# Minibinder variants against FliS

The target was the flagellar secretion chaperone FliS from Gammaproteobacteria.

Target sequence: MAVAPTNAALVMEENVNELTAHQVISLLLNGALERVSQAKACIRDGNEQDKVLLVQKILGIINGLRESLNMEAGGEIAVNLDSLYSYMTERLQTCQEKEEMLALTEVGKLIENVRQGWDGISVANAE

Starting binder sequence: SAEAFLKMAQRFQGELHEILAKTTDPDIIKLSNKLLALVQVVFKELEKAAKETDPQKRAKILQFVDAHLDVIKGEIGRIQAQ

Structure prediction before any mutation:
């Protein structure tokens, strides 16, 4: 039982005391991308049941990303992101079964673009 | 179900505290604290679901909870596999 008396101090010194939904945005973006990849694999494997579950997870994550937007403080960027997230949701909810691979591929590319833009902005404006 | 999601969130919270008690890896500490914050968001959404009387709004809250618990589960699994 190694006691690390500085673990609590390290956590307090390096981390904010409370983490908002926007602070975990990159975690949610990566989580969505992974589930897009898994859903595409399920389509290739003919695993319809897991594919349906994974699409529901993707939709739930996108909803979380939408709820993290501060529309009043974020201005045009927040409005544009909300529109993009709304498009992703509609694309997945309305695509025909034979178009699911194309829809997932498109949504995956859009999420990757958001993630790259988010990582670039967050690093540059970390002050 | 909302009760099942609550039990899952409580279990993940306990697992994250166990991880934090054992690790000295700064990256795992930072990730675990982010995951604990996400667990708190899940608890708050579950409280909202308990008070929500509109079935469609409640179902949307539970979809949010389910997806976020799924992310937490995957990240805990990665930490524990190390």
């Amino acid at each position: 039982m190694a006691v690390a008396p500085t673990n609590a101090a390290l956590v307090m010194e390096e981390n904010v005391n409370e983490l908002t939904a926007h602070q975990v945005i990159s975690l949610l973006l990566n989580g969505a991308l992974e589930r897009v990849s898994q859903a595409k694999a399920c389509i290739r494997d003919g695993n319809e049941q897991d594919k349906v579950l994974l699409v529901q997870k993707i939709l739930g994550i996108i909803n979380g990303l939408r709820e993290s937007l501060n529309m009043e403080a974020g201005g045009e960027i927040a409005v544009n992101l909300d529109s993009l997230y709304s498009y992703m949701t509609e694309r997945l909810q309305t695509c025909q079964e034979k178009e699911e691979m194309l829809a997932l591929t498109e949504v995956g590319k859009l999420i990757e673009n958001v993630r790259q833009g988010w990582d670039g902005i967050s690093v540059a404006n970390a002050e | 179900s909302a009760e099942a999601f609550l039990k899952m969130a409580q279990r993940f919270q306990g697992e994250l505290h166990e991880i934090l008690a054992k690790t000295t890896d700064p990256d795992i500490i930072k990730l675990s604290n982010k995951l604990l914050a996400l667990v708190q968001v899940v608890f708050k959404e579950l409280e909202k679901a308990a008070k929500e009387t509109d079935p469609q709004k409640r179902a949307k809250i539970l979809q949010f909870v389910d997806a976020h618990l799924d992310v937490i589960k995957g990240e805990i699994g990665r930490i524990q596999a190390q």

Every structure and binding effect described here was computed rather than measured.

Step 1. The binder was modified through Lys30Arg/Val41Ile, and its predicted affinity rose. Neither helix 2 position had made steady contact before; Ile41 now grazed target Val24, while Arg30 remained unengaged. The pose shifted, bringing binder Leu38 against target Leu28 and taking binder Gln63 off target Gly60. Neither mutation could be credited alone, and both entered the baseline, the best design so far.

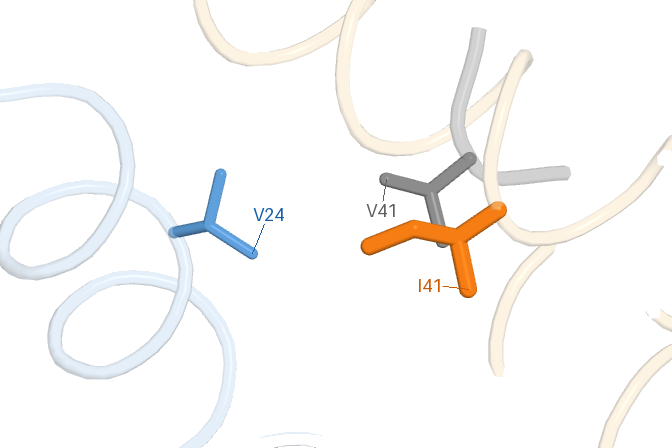
Val41Ile beside target Val24, with the old side chain in gray, the new one in orange and the target in blue. Here and below, any dashes link polar atoms that lie close in one sampled model; the text counts only contacts that most of the models share.

Step 2. The His68Phe mutant looked like a large improvement in predicted binding. On helix 3, histidine had rested against target Leu28; phenylalanine reached both Leu28 and Gly64, suggesting that a nonpolar ring suited this patch better. As the pose adjusted, binder Ile41 met target Leu69, and binder Glu45 left the like-charged target Glu67 and hydrogen-bonded to Ser68. The mutation was kept.

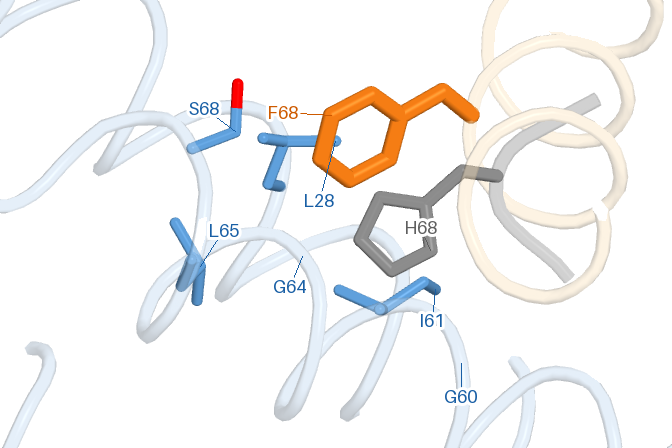
His68Phe among target Leu28, Ile61, Gly64 and Leu65.

Step 3. With Glu15Ile/Val71Ile, the binder was predicted to bind less avidly. Position 15, on helix 1, had no steady contact either way. On helix 3, Ile71 kept target Ile61 but exchanged Leu28 for Leu27 and Gly31, while binder Leu38 slid from target Val24 and Leu28 to Leu19 and Leu27. The added bulk may have displaced the binder. The baseline stood.

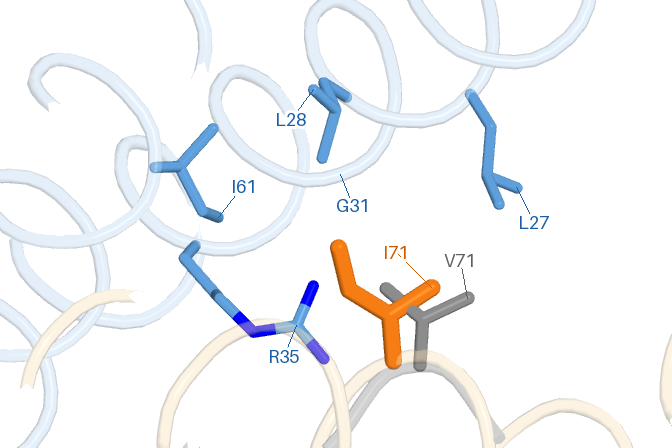
Val71Ile with target Leu27, Leu28, Gly31 and Ile61, the old binder laid onto the new pose.

Step 4. With Glu75Met introduced, predicted affinity fell sharply. Glu75, on helix 3, had lain against target Leu27 and near Glu34, so removing its charge might have been expected to relieve repulsion. The mutant could not be placed reliably on the target, however, leaving no contacts to explain the loss. Glu75 stayed.

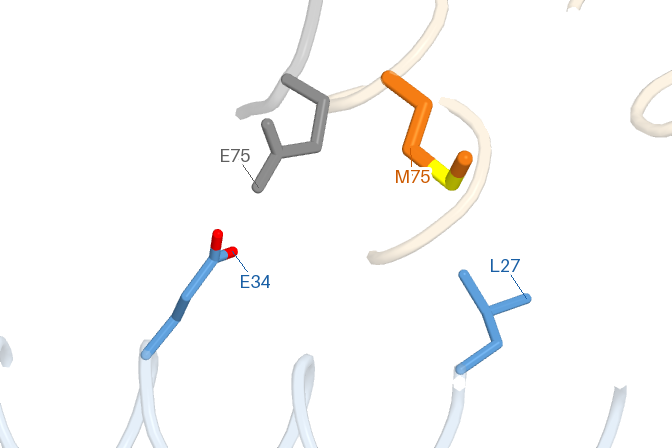
Glu75Met with target Leu27 and Glu34.

Step 5. Following Phe64Glu/Asp66Lys, modelled affinity decreased greatly relative to the baseline. On helix 3, Phe64 had covered target Gly60, Gly64, Glu67 and Ser68; glutamate packed only against Gly64, though it hydrogen-bonded to target Asn63 and Ser68. Lys66 lost the aspartate's salt bridge to target Lys57. Reduced nonpolar cover and the charge reversal could both have contributed, and the pair was dropped.

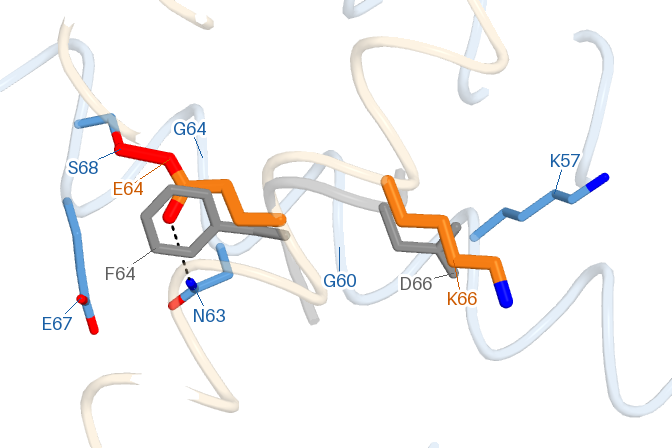
Phe64Glu/Asp66Lys with target Lys57, Asn63, Gly64, Glu67 and Ser68.

Step 6. The binder was altered through Lys34Ile/Phe64Met, and its computed affinity rose. On helix 2, Lys34 had contacted only target Gln23, whereas isoleucine also reached Val24 and Leu27, plausibly a better match for those nonpolar side chains. Met64 kept target Gly64 and Glu67 but released Gly60 and Ser68. The shifted pose brought binder Val71 onto target Leu27 and broke binder Glu45's hydrogen bond. Both mutations joined the baseline, their separate effects unresolved.

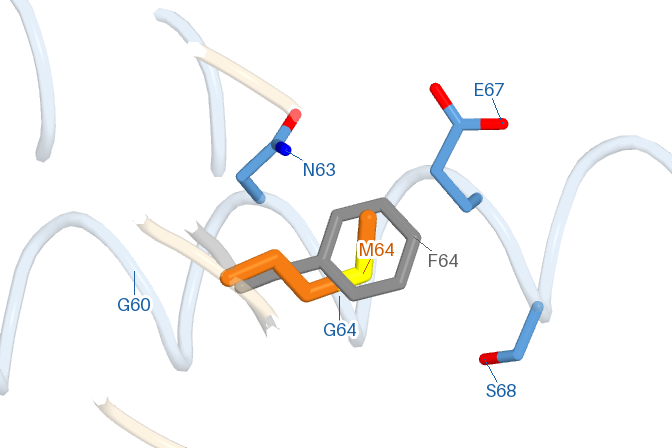
Phe64Met with target Gly60, Gly64, Glu67 and Ser68.

Step 7. The Ala67Val/Phe68Trp mutant looked like a major setback for predicted binding. Ala67, on helix 3, had fitted against target Lys57, Gly60 and Ile61, and valine lost Lys57. Trp68 merely brushed target Val24 and Leu28, giving up phenylalanine's packing on Leu28 and Gly64. Enlarging two neighbors probably crowded a close-fitting surface and forced the accompanying change of pose. Neither was retained.

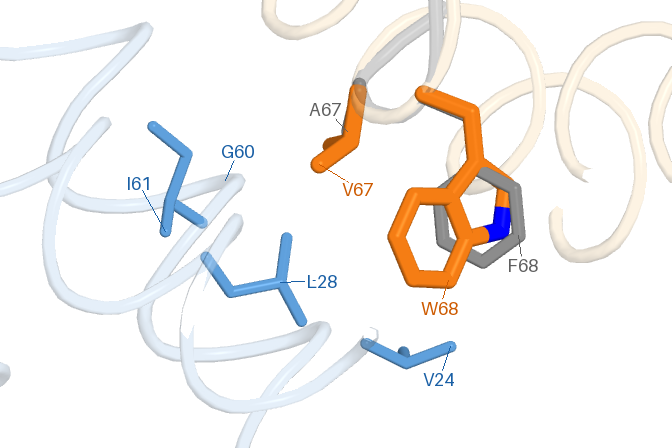
Ala67Val/Phe68Trp with target Val24, Leu28, Gly60 and Ile61, the old binder overlaid on the new pose.

Step 8. With Leu38His/Asp66Phe, the binder was expected to bind far less avidly. On helix 2, His38 touched target Val24 and Leu27 as well as leucine's partner Leu28, but this put a polar ring on a hydrophobic patch. Phe66 still leaned on target Lys57 without being able to form a salt bridge. Either change may have outweighed the wider contact, and the baseline was unchanged.

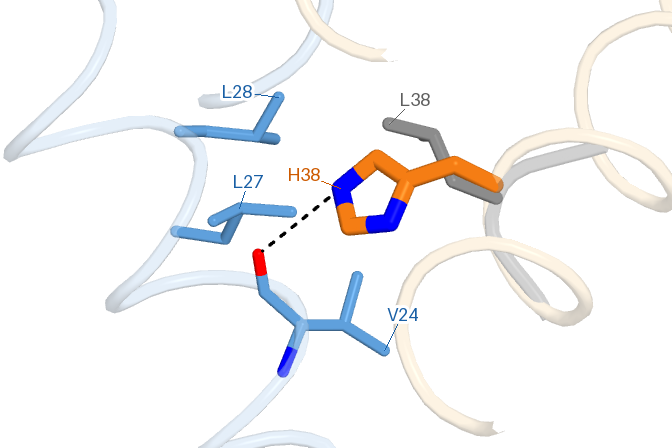
Leu38His with target Val24, Leu27 and Leu28, the old binder laid onto the new pose.

Step 9. Once Ala67Gln/Val71Glu was introduced, computed affinity fell steeply. Ala67 had sat against target Lys57, Gly60 and Ile61, and Val71 against Leu27 and Ile61. No trustworthy pose emerged for the mutant, so a penalty for burying longer polar or charged side chains there was only an inference. Both mutations were discarded.

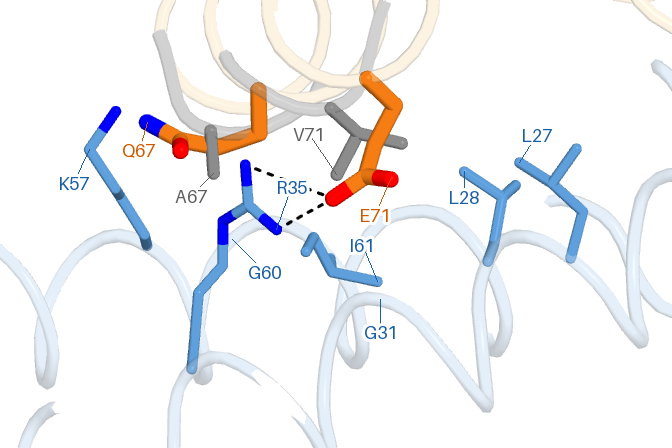
Ala67Gln/Val71Glu with target Leu27, Lys57, Gly60 and Ile61.

Step 10. Predicted affinity following Met64Lys was maintained at about the baseline level. Lysine kept methionine's contact with target Gly64 and replaced the packing against Glu67 with a salt bridge. The cost of stripping water from the charges may have offset their attraction. Met64 remained.

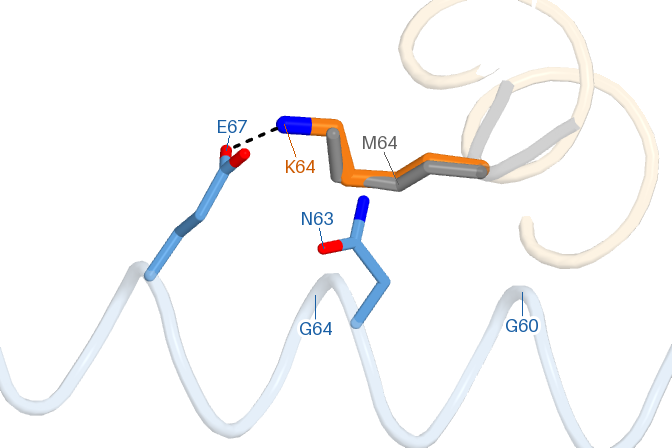
Met64Lys with target Gly60, Asn63, Gly64 and Glu67.

Step 11. The binder was modified through Ile34Arg/Leu38Phe, and its modelled affinity fell. Arg34 only skimmed target Gln23 and Val24, where isoleucine had packed against both and Leu27. Phe38 spread from target Leu28 onto Val24 and Leu27, while binder Val71 lost its contact with Leu27. The larger ring apparently did not make up for the packing lost around it. The pair was set aside.

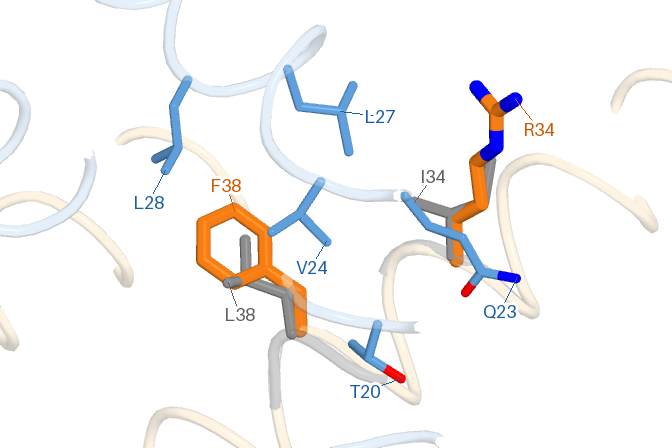
Ile34Arg/Leu38Phe with target Gln23, Val24, Leu27 and Leu28, the old binder superposed on the new pose.

Step 12. The Asp66Glu/Asp70Glu mutant looked much worse in predicted binding. Both helix 3 salt bridges survived, from position 66 to target Lys57 and from 70 to target Arg35. However, Glu70 lacked aspartate's backbone hydrogen bond with Arg35, and binder Ala67 lost target Ile61. With the charges unchanged, side-chain length was the likely problem at one or both positions. The aspartates stayed.

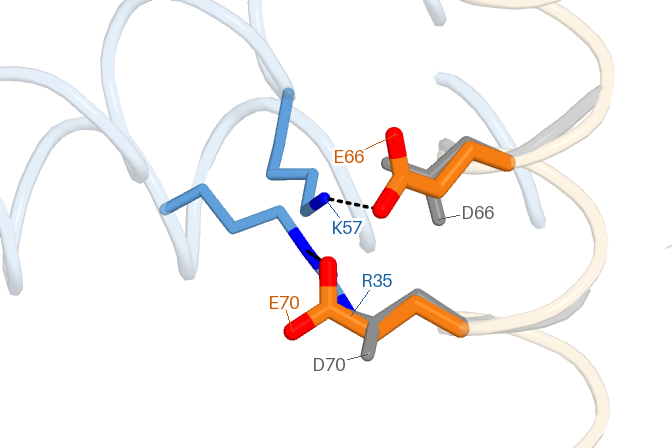
Asp66Glu/Asp70Glu with target Arg35 and Lys57, the old binder laid onto the new pose.

Step 13. With Gln63Met, the binder was predicted to bind much as before. On helix 3, glutamine had hydrogen-bonded to target Gln56 and touched Gly60. Methionine kept Gly60 and traded the hydrogen bond for nonpolar contact with target Leu59 in a shifted pose, seemingly an even exchange. The baseline kept Gln63.

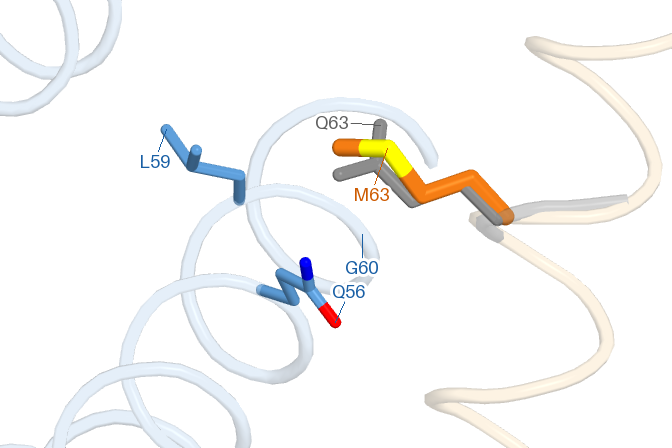
Gln63Met with target Gln56, Leu59 and Gly60.

Step 14. With Arg30Thr/Ala67Gly introduced, computed affinity held roughly steady. Position 30 only grazed target Gln23 with either side chain. Gly67 retained just light contact with target Lys57 and Ile61, where alanine had packed against both and Gly60, while binder Gln63 gained target Leu59. The alanine methyl appeared dispensable in this pairing, but neither mutation was adopted.

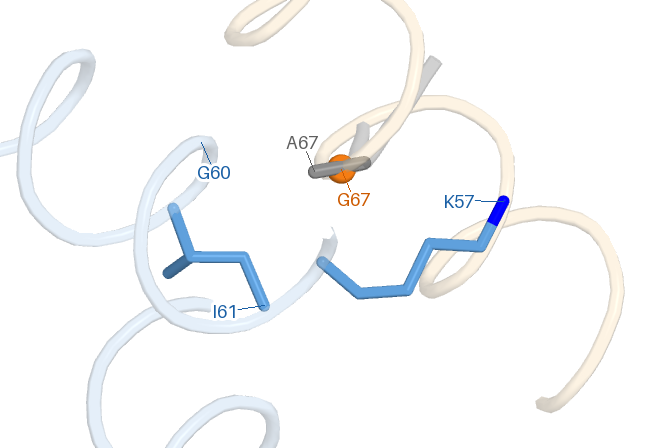
Ala67Gly with target Lys57, Gly60 and Ile61.

Step 15. Following Ala67Gly/Arg78Glu, modelled affinity stayed near the baseline. Gly67 again loosened its contacts, and Glu78, on helix 3, lost arginine's salt bridge to target Glu34. Binder Gln63 picked up target Leu59, and binder Met64 picked up target Asn63. Either the bridge contributed little or this new packing compensated. The baseline stood.

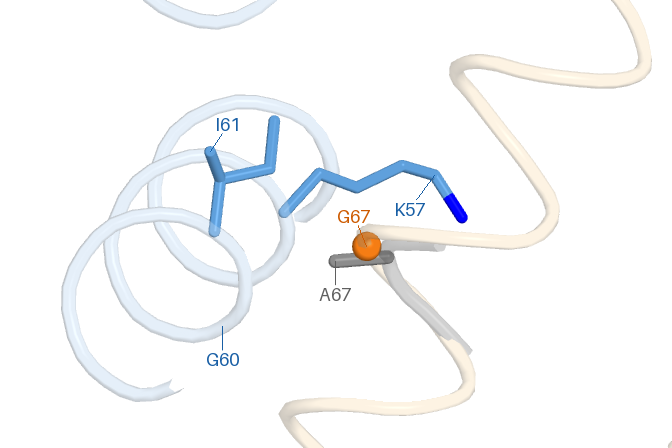
Ala67Gly beside target Lys57, Gly60 and Ile61.

Step 16. The binder was changed through Lys60Phe/Val71Leu, and its predicted affinity held about steady. On helix 3, Lys60 had scarcely reached target Asn63; phenylalanine made a backbone hydrogen bond with it and lay against both Asn63 and Glu67. Leu71 kept target Leu27 and swapped Ile61 for Leu28. The contacts did not explain why the added packing brought no gain, and the pair was not carried forward.

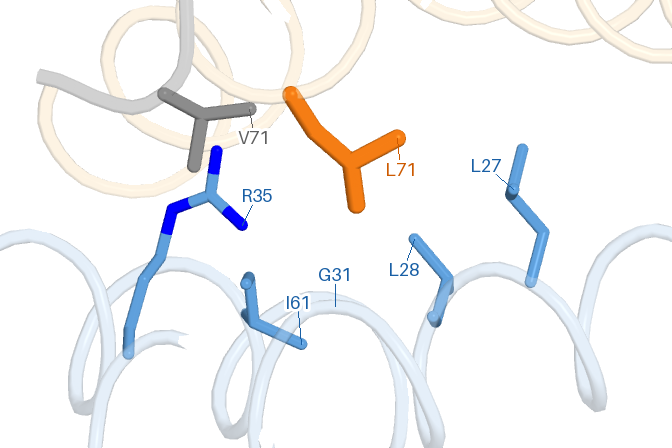
Val71Leu with target Leu27, Leu28 and Ile61.

Step 17. The Phe68Tyr/Asp70Asn mutant looked like a wash in predicted binding. Tyrosine preserved phenylalanine's contacts with target Leu28 and Gly64. Asn70 kept the backbone hydrogen bond with target Arg35 and the packing on Lys57, replacing the salt bridge with another hydrogen bond. This suggested that shape mattered more than charge at position 70. The baseline was retained.

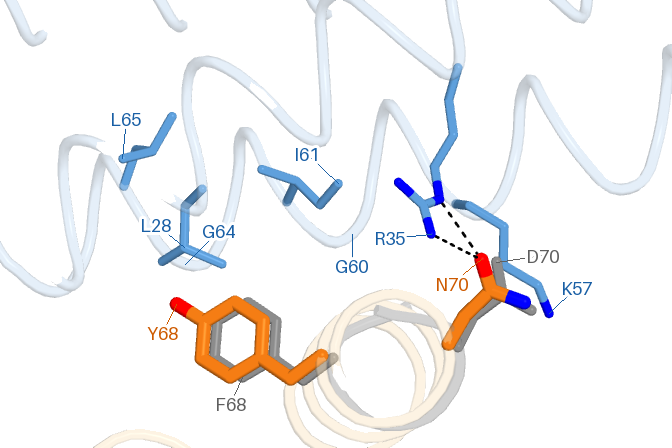
Phe68Tyr/Asp70Asn with target Leu28, Arg35, Lys57 and Gly64.

The best design overall was the baseline from step 6, carrying Lys30Arg/Lys34Ile/Val41Ile/Phe64Met/His68Phe. Its interface was confidently modelled, and its predicted binding was far better than that of the start.

Final binder sequence: SAEAFLKMAQRFQGELHEILAKTTDPDIIRLSNILLALVQIVFKELEKAAKETDPQKRAKILQMVDAFLDVIKGEIGRIQAQ

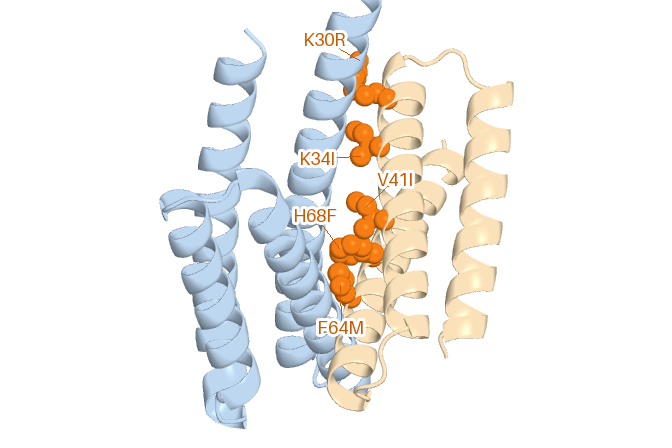
The final complex, with the target in pale blue, the binder in pale orange and side chains that differ from the start as orange spheres.

The predictions favored nonpolar cover, from binder helices 2 and 3, over target Val24, Leu27, Leu28, Ile61 and Gly64. Binder Phe68 had the clearest support, and tyrosine was tolerated there in a paired change. Around it, the binder did best with aliphatic Ile34, Leu38 and Val71 and a small residue at 67. Short polar side chains suited the target's basic residues: binder Asp66 facing target Lys57, and aspartate or asparagine at 70 facing target Arg35. Binder position 63 accepted glutamine or methionine, 64 accepted methionine or lysine, and the salt bridge from 78 appeared optional.

The predictions argued against methionine in place of binder Glu75, despite the nearby like charge. Other things to avoid on the binder, each seen only in a double mutant, were larger residues at 67, tryptophan at 68, arginine at 34, histidine or phenylalanine at 38, isoleucine at 71, glutamate at 64 or 71, loss of the acid at 66, and lengthening both interface aspartates.